The target is a bacterial protein containing a DUF6036 domain, and the design is a 71-residue minibinder. The site is a largely helical surface, with nonpolar side chains at its center and charges of both signs around them.

Target sequence: MGMDKQQLVDYFARVDQQLTQPAELLIYGSAAFILLDEENRTSLDLDVAGPYSKLDFDEFCQASRLAGLEVNPIDPGAPEHVEWISGARLCLAAPHTTETITLWQGRHLVVKTVGSADLVASKLIRYDPIDQGDVRYLVHQSRMTHDDVVKAVERLPAGFRQDALVRENLGNLAMDMKSWTKEA

Starting binder: SRLEAFERSLRFFESYAGEGDDDLIAYAKRRAAELLENFGGSDDDLERALILLEARFEKEHRERQARRAAQ

Computed backbone of the complex, before any changes:
């Protein structure tokens, strides 16, 4: 049924115990929302922004395996895993262009994500009903404006920020935010 | 690699098998194959195109499910 906040925190602590070098893990997706205290949420995978993480990959993969999660498993026996996102697949603003948030800190391991508006922008490629719930939570929690998200979309990698689907969903978000205000 | 990205997209489409949209799956697979065969850009550009195809597939699948539920 996926990982909740306590399971993610316990996993980070176990990874930290296995590490011998400093490691910075930049995460996003559902796990980031869970660690930012979205209730009634679990995640099957831990999405890691590989290009934005600063660590020894082989050491991390070994530590993660020992801590209970395989990285990019070919045929996972358990559905929970680490998804190492690299290259052109990463629909996420680079951390040097935005604020980052520390989600967890151990002796060697630091777990970070991007800012709230950038997390919302990263959901706009799909913006399905589950994403809409995540976005609604974070928009409310952060008192986010639509303009904040417009600016965040401009920080996405060029292939995503210019895509017609992402732009359509940015417009859908504007309508949804007005609707969410009426419901409150 | 581009082959790895292509195979990942095929597995993604196949994960929707049996939900009433097998024609959409077949279409998405054909479009992915056309992208792999005809793409003149970098491997990164191809991978991004495949991710966007997956997103469009998911959107259409969701819309079809909603229409069926409304009937």

The binder meets the site mostly through its third helix. One end lies by the target's Ala88 and Arg89, the middle covers Ile125, Phe160, Asp163 and Leu165, and the other end reaches Arg126, Asp128, Pro129 and Glu168. Every structure and binding effect here is computed, not measured. Each mutant is compared with the parent sequence, meaning the best design up to that point.

## Mutant 1: R48W

With R48W, the modelled interface deteriorates sharply. In the parent sequence, the binder's Arg48 lies against the target's Ala88, Gly159 and Phe160, but with tryptophan there the binder cannot be placed reliably. A broad, rigid ring probably cannot follow the path that a flexible chain takes past these residues.

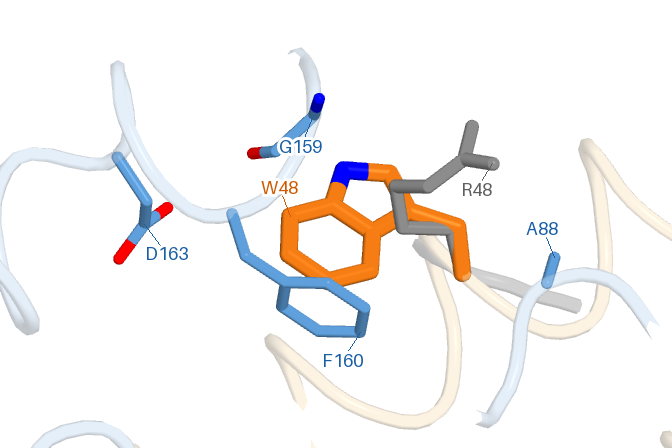
R48W overlaid on the parent pose near Ala88, Gly159, Phe160 and Asp163, with the old side chain gray, the new one orange and target residues blue. The close-ups each come from a single predicted structure, whose polar contacts are dashed; some don't hold up in repeat predictions, and the text doesn't count them.

## Mutant 2: E58K

E58K makes the modelled interface much worse. The binder's Glu58 forms a salt bridge with the target's Arg126, and reversing its charge leaves no dependable docking. Lysine presumably turns that attraction into repulsion.

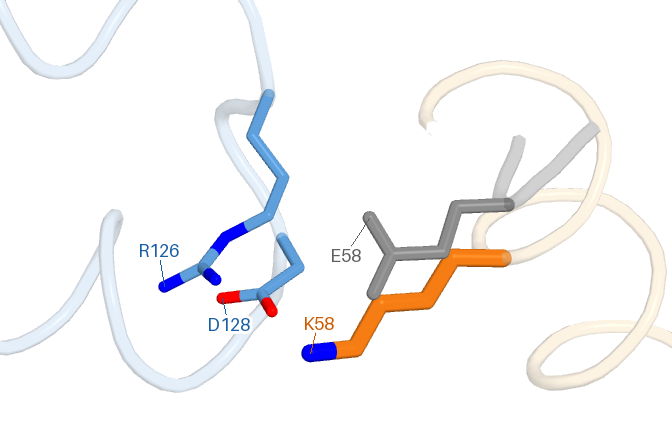
E58K beside the target's Arg126 and Asp128.

## Mutant 3: I51D

A large deterioration of the modelled interface follows I51D. The binder's Ile51 rests on the target's Arg89 and Phe160, whereas the mutant finds no convincing fit. Aspartate offers little nonpolar surface, and the cost of burying its charge by an aromatic ring likely outweighs any attraction to the arginine.

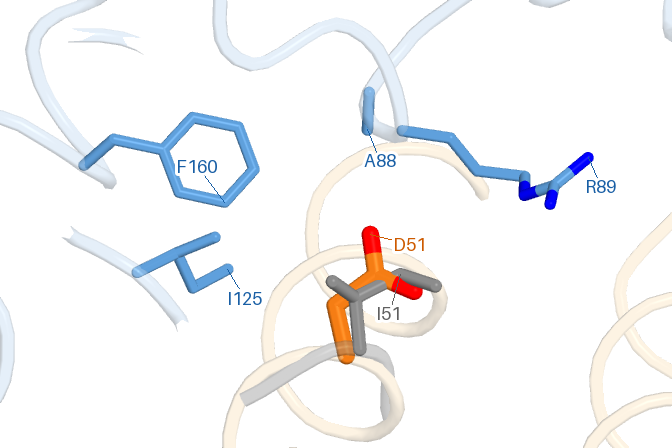
I51D overlaid on the parent pose, with the target's Ala88, Arg89, Ile125 and Phe160.

## Mutant 4: K59R

The modelled interface improves with K59R. The binder's Lys59 touches the target's Leu165 and pairs with Glu168; arginine gives up the leucine contact but keeps the salt bridge. Its guanidinium group can donate hydrogen bonds to both oxygens of a carboxylate, which may make the better pairing. K59R joins the parent sequence.

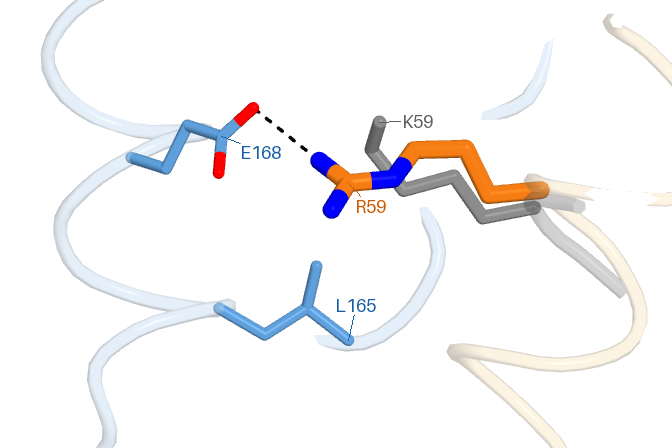
K59R with the target's Leu165 and Glu168.

## Mutant 5: D45R

Under D45R, the modelled interface deteriorates badly. The binder's Asp45 has no consistent contact with the target, yet arginine here leaves the complex uncertain. The contacts do not explain this, though the charge reversal might unsettle the binder's own helix.

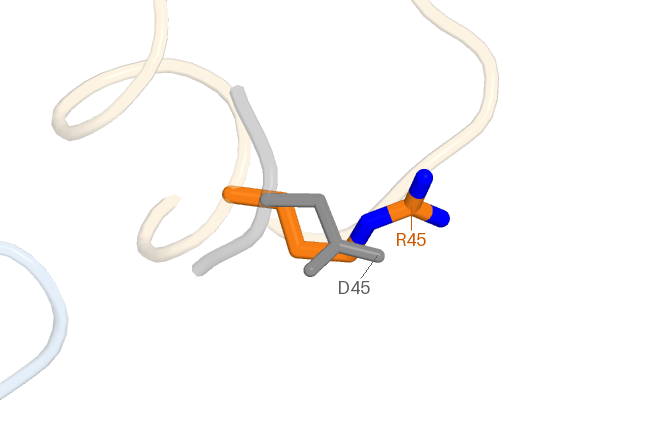
D45R, with no target residue near enough to be drawn.

## Mutant 6: E58D

E58D leaves the modelled interface essentially unchanged. In the current parent, the binder's Glu58 lies against the target's Arg126 and near the like charge of Asp128. Aspartate forms a salt bridge to Arg126 and remains close to Asp128, while the binder's Glu47 loses the bridge it now has to the target's Arg89. Negative charge seems to matter more than length at position 58, and the parent keeps glutamate.

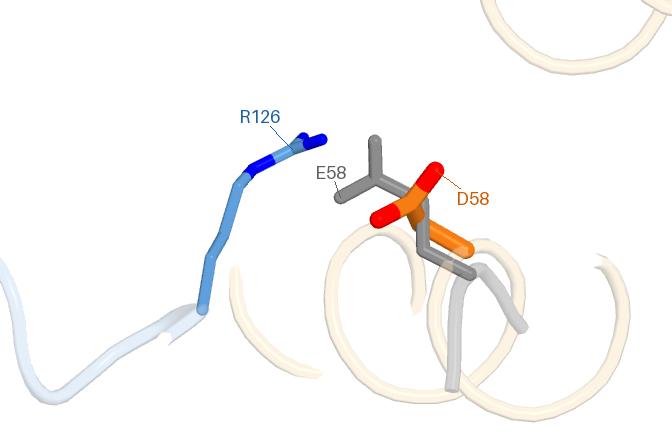
E58D next to the target's Arg126.

## Mutant 7: R56F

R56F brings a steep decline in the modelled interface. The binder's Arg56 both pairs with the target's Asp163 and leans on Leu165, and with phenylalanine no trustworthy complex emerges. A ring might suit the leucine, but it cannot replace the salt bridge, which is the likely loss.

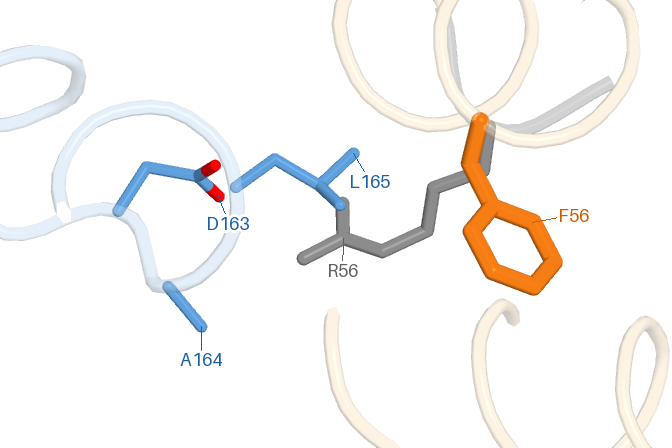
R56F near the target's Asp163, Ala164 and Leu165.

## Mutant 8: E47F

The modelled interface deteriorates with E47F. The binder's Glu47 contacts the target's Ala88 and Arg89, forming a salt bridge with the latter. Phenylalanine only grazes the two, and the binder's Arg48 also loses touch with Ala88. This edge of the site appears to favor a charge partner over added nonpolar bulk.

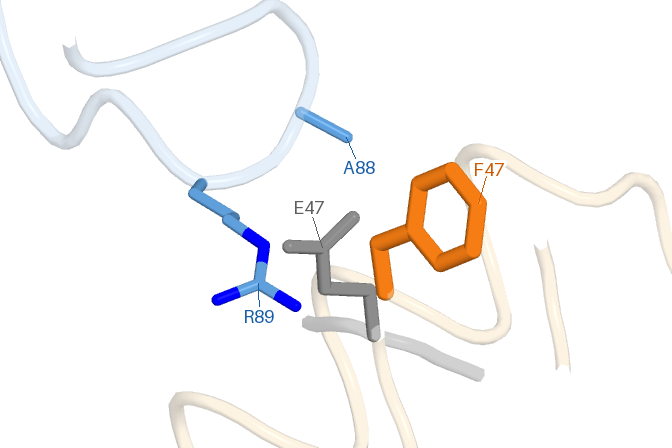
E47F beside the target's Ala88 and Arg89.

## Mutant 9: R56Y

With R56Y, the modelled interface is far poorer. The links from the binder's Arg56 to the target's Asp163 and Leu165 give way to an unresolved binding mode. Tyrosine's hydroxyl could in principle hydrogen bond to the aspartate, but it seems no substitute for a positive charge.

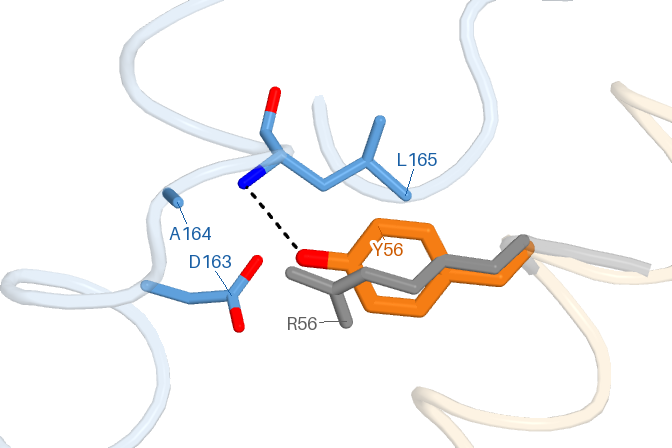
R56Y with the target's Asp163, Ala164 and Leu165.

## Mutant 10: R62K

R62K causes the modelled interface to deteriorate severely. The binder's Arg62 lies over the target's Asp128 and Pro129, and the lysine mutant has no reliable placement. Since the charge is conserved, the flat guanidinium group or its longer reach may be what this loop requires.

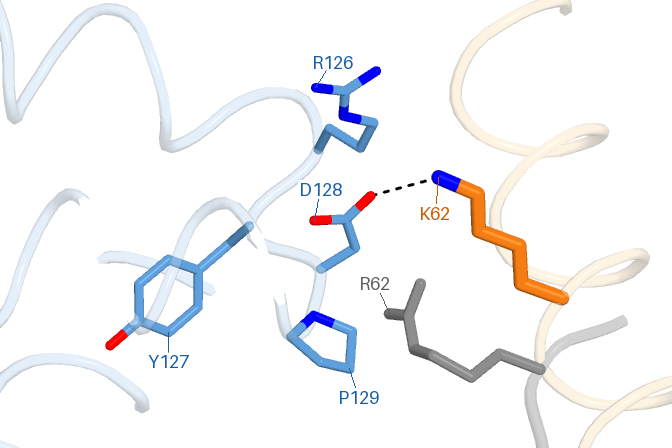
R62K near the target's Arg126, Tyr127, Asp128 and Pro129.

## Mutant 11: R56I

The modelled interface suffers heavily from R56I. Isoleucine cannot reproduce the bridge from the binder's Arg56 to the target's Asp163, and the docking becomes uncertain. Aromatic and aliphatic replacements thus fare alike, suggesting that nonpolar contact with the target's Leu165 is not enough.

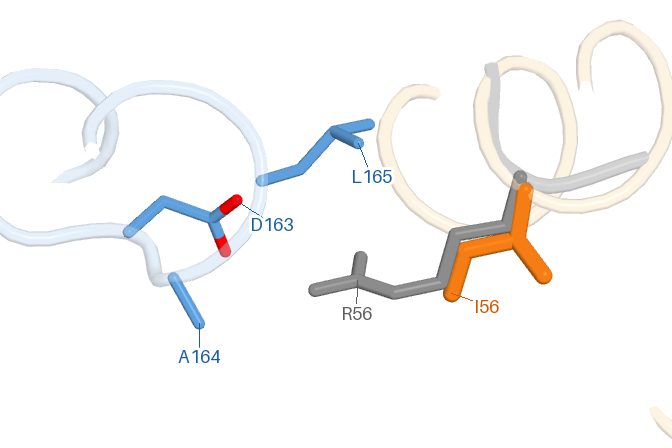
R56I overlaid on the parent pose, near the target's Asp163, Ala164 and Leu165.

## Mutant 12: D44S

After D44S, the modelled interface deteriorates. The binder's Asp44 sits against the target's Ala88, which the smaller serine scarcely reaches, and the salt bridge from the binder's Glu47 to the target's Arg89 disappears too. Aspartate may help position this end of the helix.

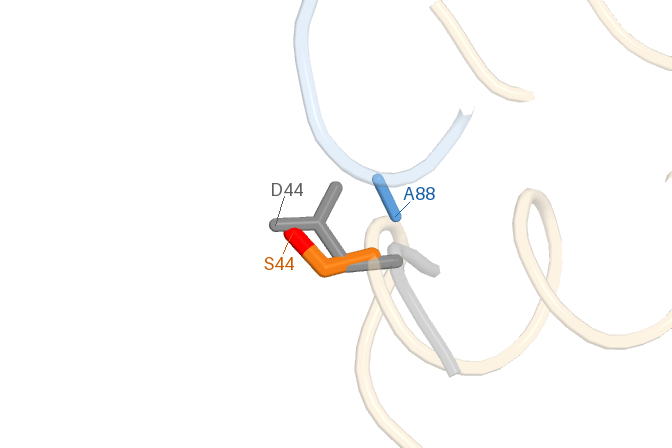
D44S next to the target's Ala88.

## Mutant 13: R8Q

R8Q makes no appreciable difference to the modelled interface. Arg8, on the binder's first helix, touches the target's Arg89, bringing two positive charges together. Glutamine removes that pairing but also most of the contact, so the effects may cancel. The parent retains Arg8.

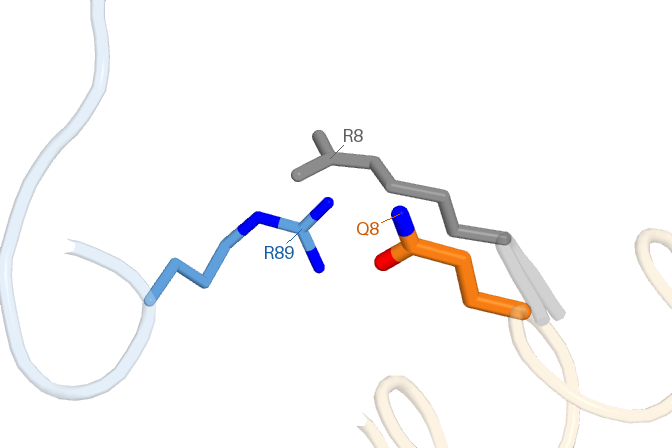
R8Q beside the target's Arg89.

## Mutant 14: I51P

I51P produces a major deterioration in the modelled interface. Where the binder's Ile51 covers the target's Arg89 and Phe160, proline yields no credible arrangement. Like aspartate, it probably forfeits the nonpolar packing, and its lack of a backbone amide hydrogen may also distort the main binding helix.

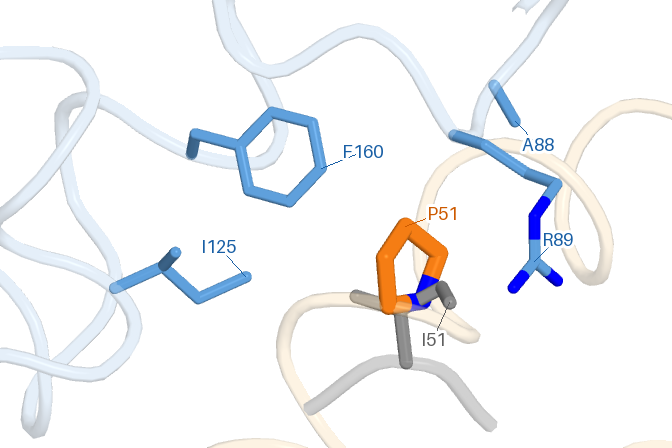
I51P overlaid on the parent pose, among the target's Ala88, Arg89, Ile125 and Phe160.

## Mutant 15: E54R

The modelled interface deteriorates greatly with E54R. The binder's Glu54 makes only glancing contact with the target's Arg89, yet the mutant cannot be docked with any certainty. A long, positive side chain so near that arginine is probably repelled, so even a light contact can constrain charge.

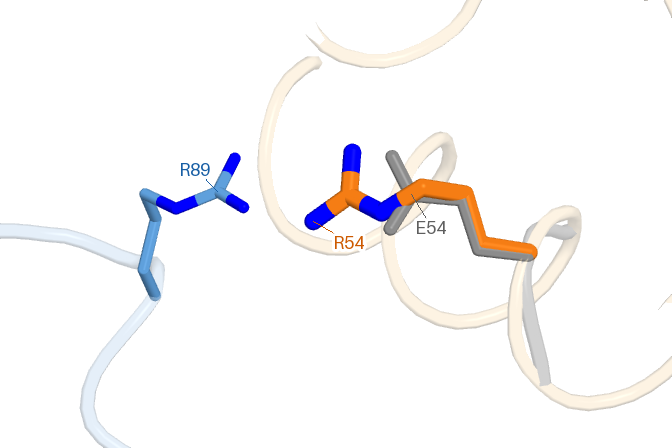
E54R overlaid on the parent pose, by the target's Arg89.

## Mutant 16: R48M

With R48M, the modelled interface improves greatly. The binder's Arg48 touches the target's Ala88, Gly159 and Phe160; methionine keeps the last two and exchanges Ala88 for Pro157. Slender and flexible where tryptophan is bulky, it likely suits this nonpolar patch without bringing a charge into it.

Neighboring contacts shift as well. The binder's Ile51 gains the target's Ala88 as the binder's Asp44 loses it. The binder's Leu52 and Ala55 both leave the target's Ile125, and Ala55 now meets the target's Arg126. R48M is carried forward alongside K59R.

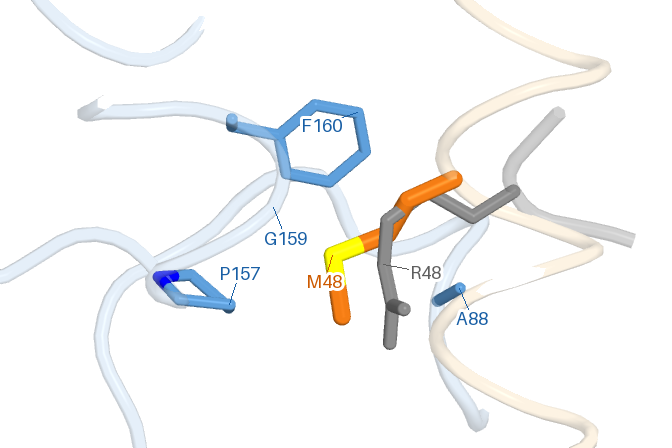
R48M with the target's Ala88, Pro157, Gly159 and Phe160.

## Mutant 17: E47K

E47K leads to a far worse modelled interface. The binder's Glu47 touches the target's Ala88 and bridges to Arg89, while lysine leaves the binder without a well-defined position. Removing the charge with phenylalanine costs less than reversing it, consistent with repulsion by Arg89.

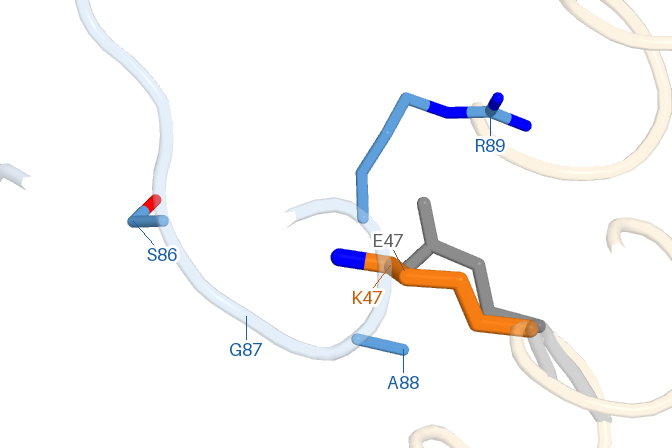
E47K overlaid on the parent pose, near the target's Ser86, Gly87, Ala88 and Arg89.

## Mutant 18: L52M

With L52M, the modelled interface deteriorates drastically. The binder's Leu52 nestles among the target's Phe160, Asp163 and Leu165, and methionine gives no dependable complex. Both are nonpolar and similar in size, so leucine's branched shape may be what matters, although the contacts alone cannot settle this.

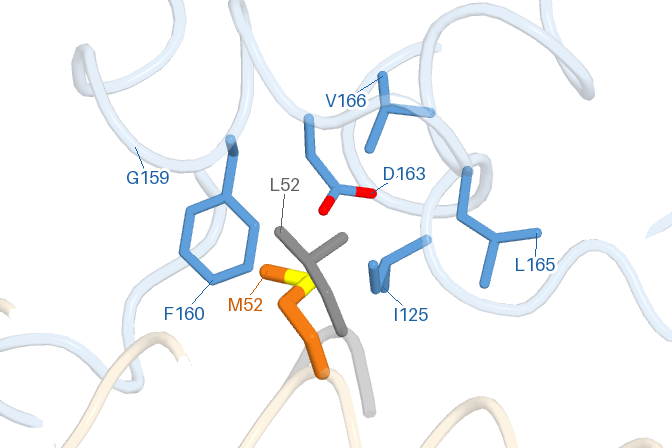
L52M among the target's Ile125, Gly159, Phe160, Asp163, Leu165 and Val166.

## What the target wants

The best design overall is R48M/K59R, with a modelled interface far better than the starting binder's.

Final binder: SRLEAFERSLRFFESYAGEGDDDLIAYAKRRAAELLENFGGSDDDLEMALILLEARFEREHRERQARRAAQ

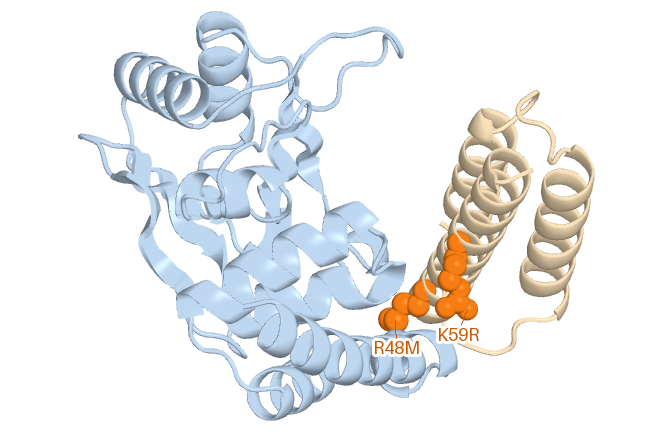
The whole final complex, with the target pale blue, the binder pale orange and the side chains that differ from the start as orange spheres.

The predictions favor an unbroken helix with a closely fitted nonpolar center around the target's Phe160. On the binder, that means flexible methionine at 48, reaching the target's Pro157 and Gly159, with branched isoleucine at 51 and leucine at 52. Tryptophan at 48, aspartate or proline at 51 and methionine at 52 are all strongly disfavored.

Around this center, the predictions favor complementary charges. In the final model, the binder's Glu47 and Glu54 both pair with the target's Arg89, and an acid at binder position 58, of either length, faces the target's Arg126. Positive residues are best avoided at all three positions, as is phenylalanine at 47. The binder's Arg56 and Arg59 pair with the target's Asp163 and Glu168, respectively, while its Arg62 covers the target's Asp128 and Pro129. Arginine is preferred to lysine at 59 and 62, and to uncharged aromatic or aliphatic residues at 56.

At the margins, binder position 8 accepts arginine or glutamine. Asp44 and Asp45 are best kept on the binder, even though neither holds a steady target contact in the final model.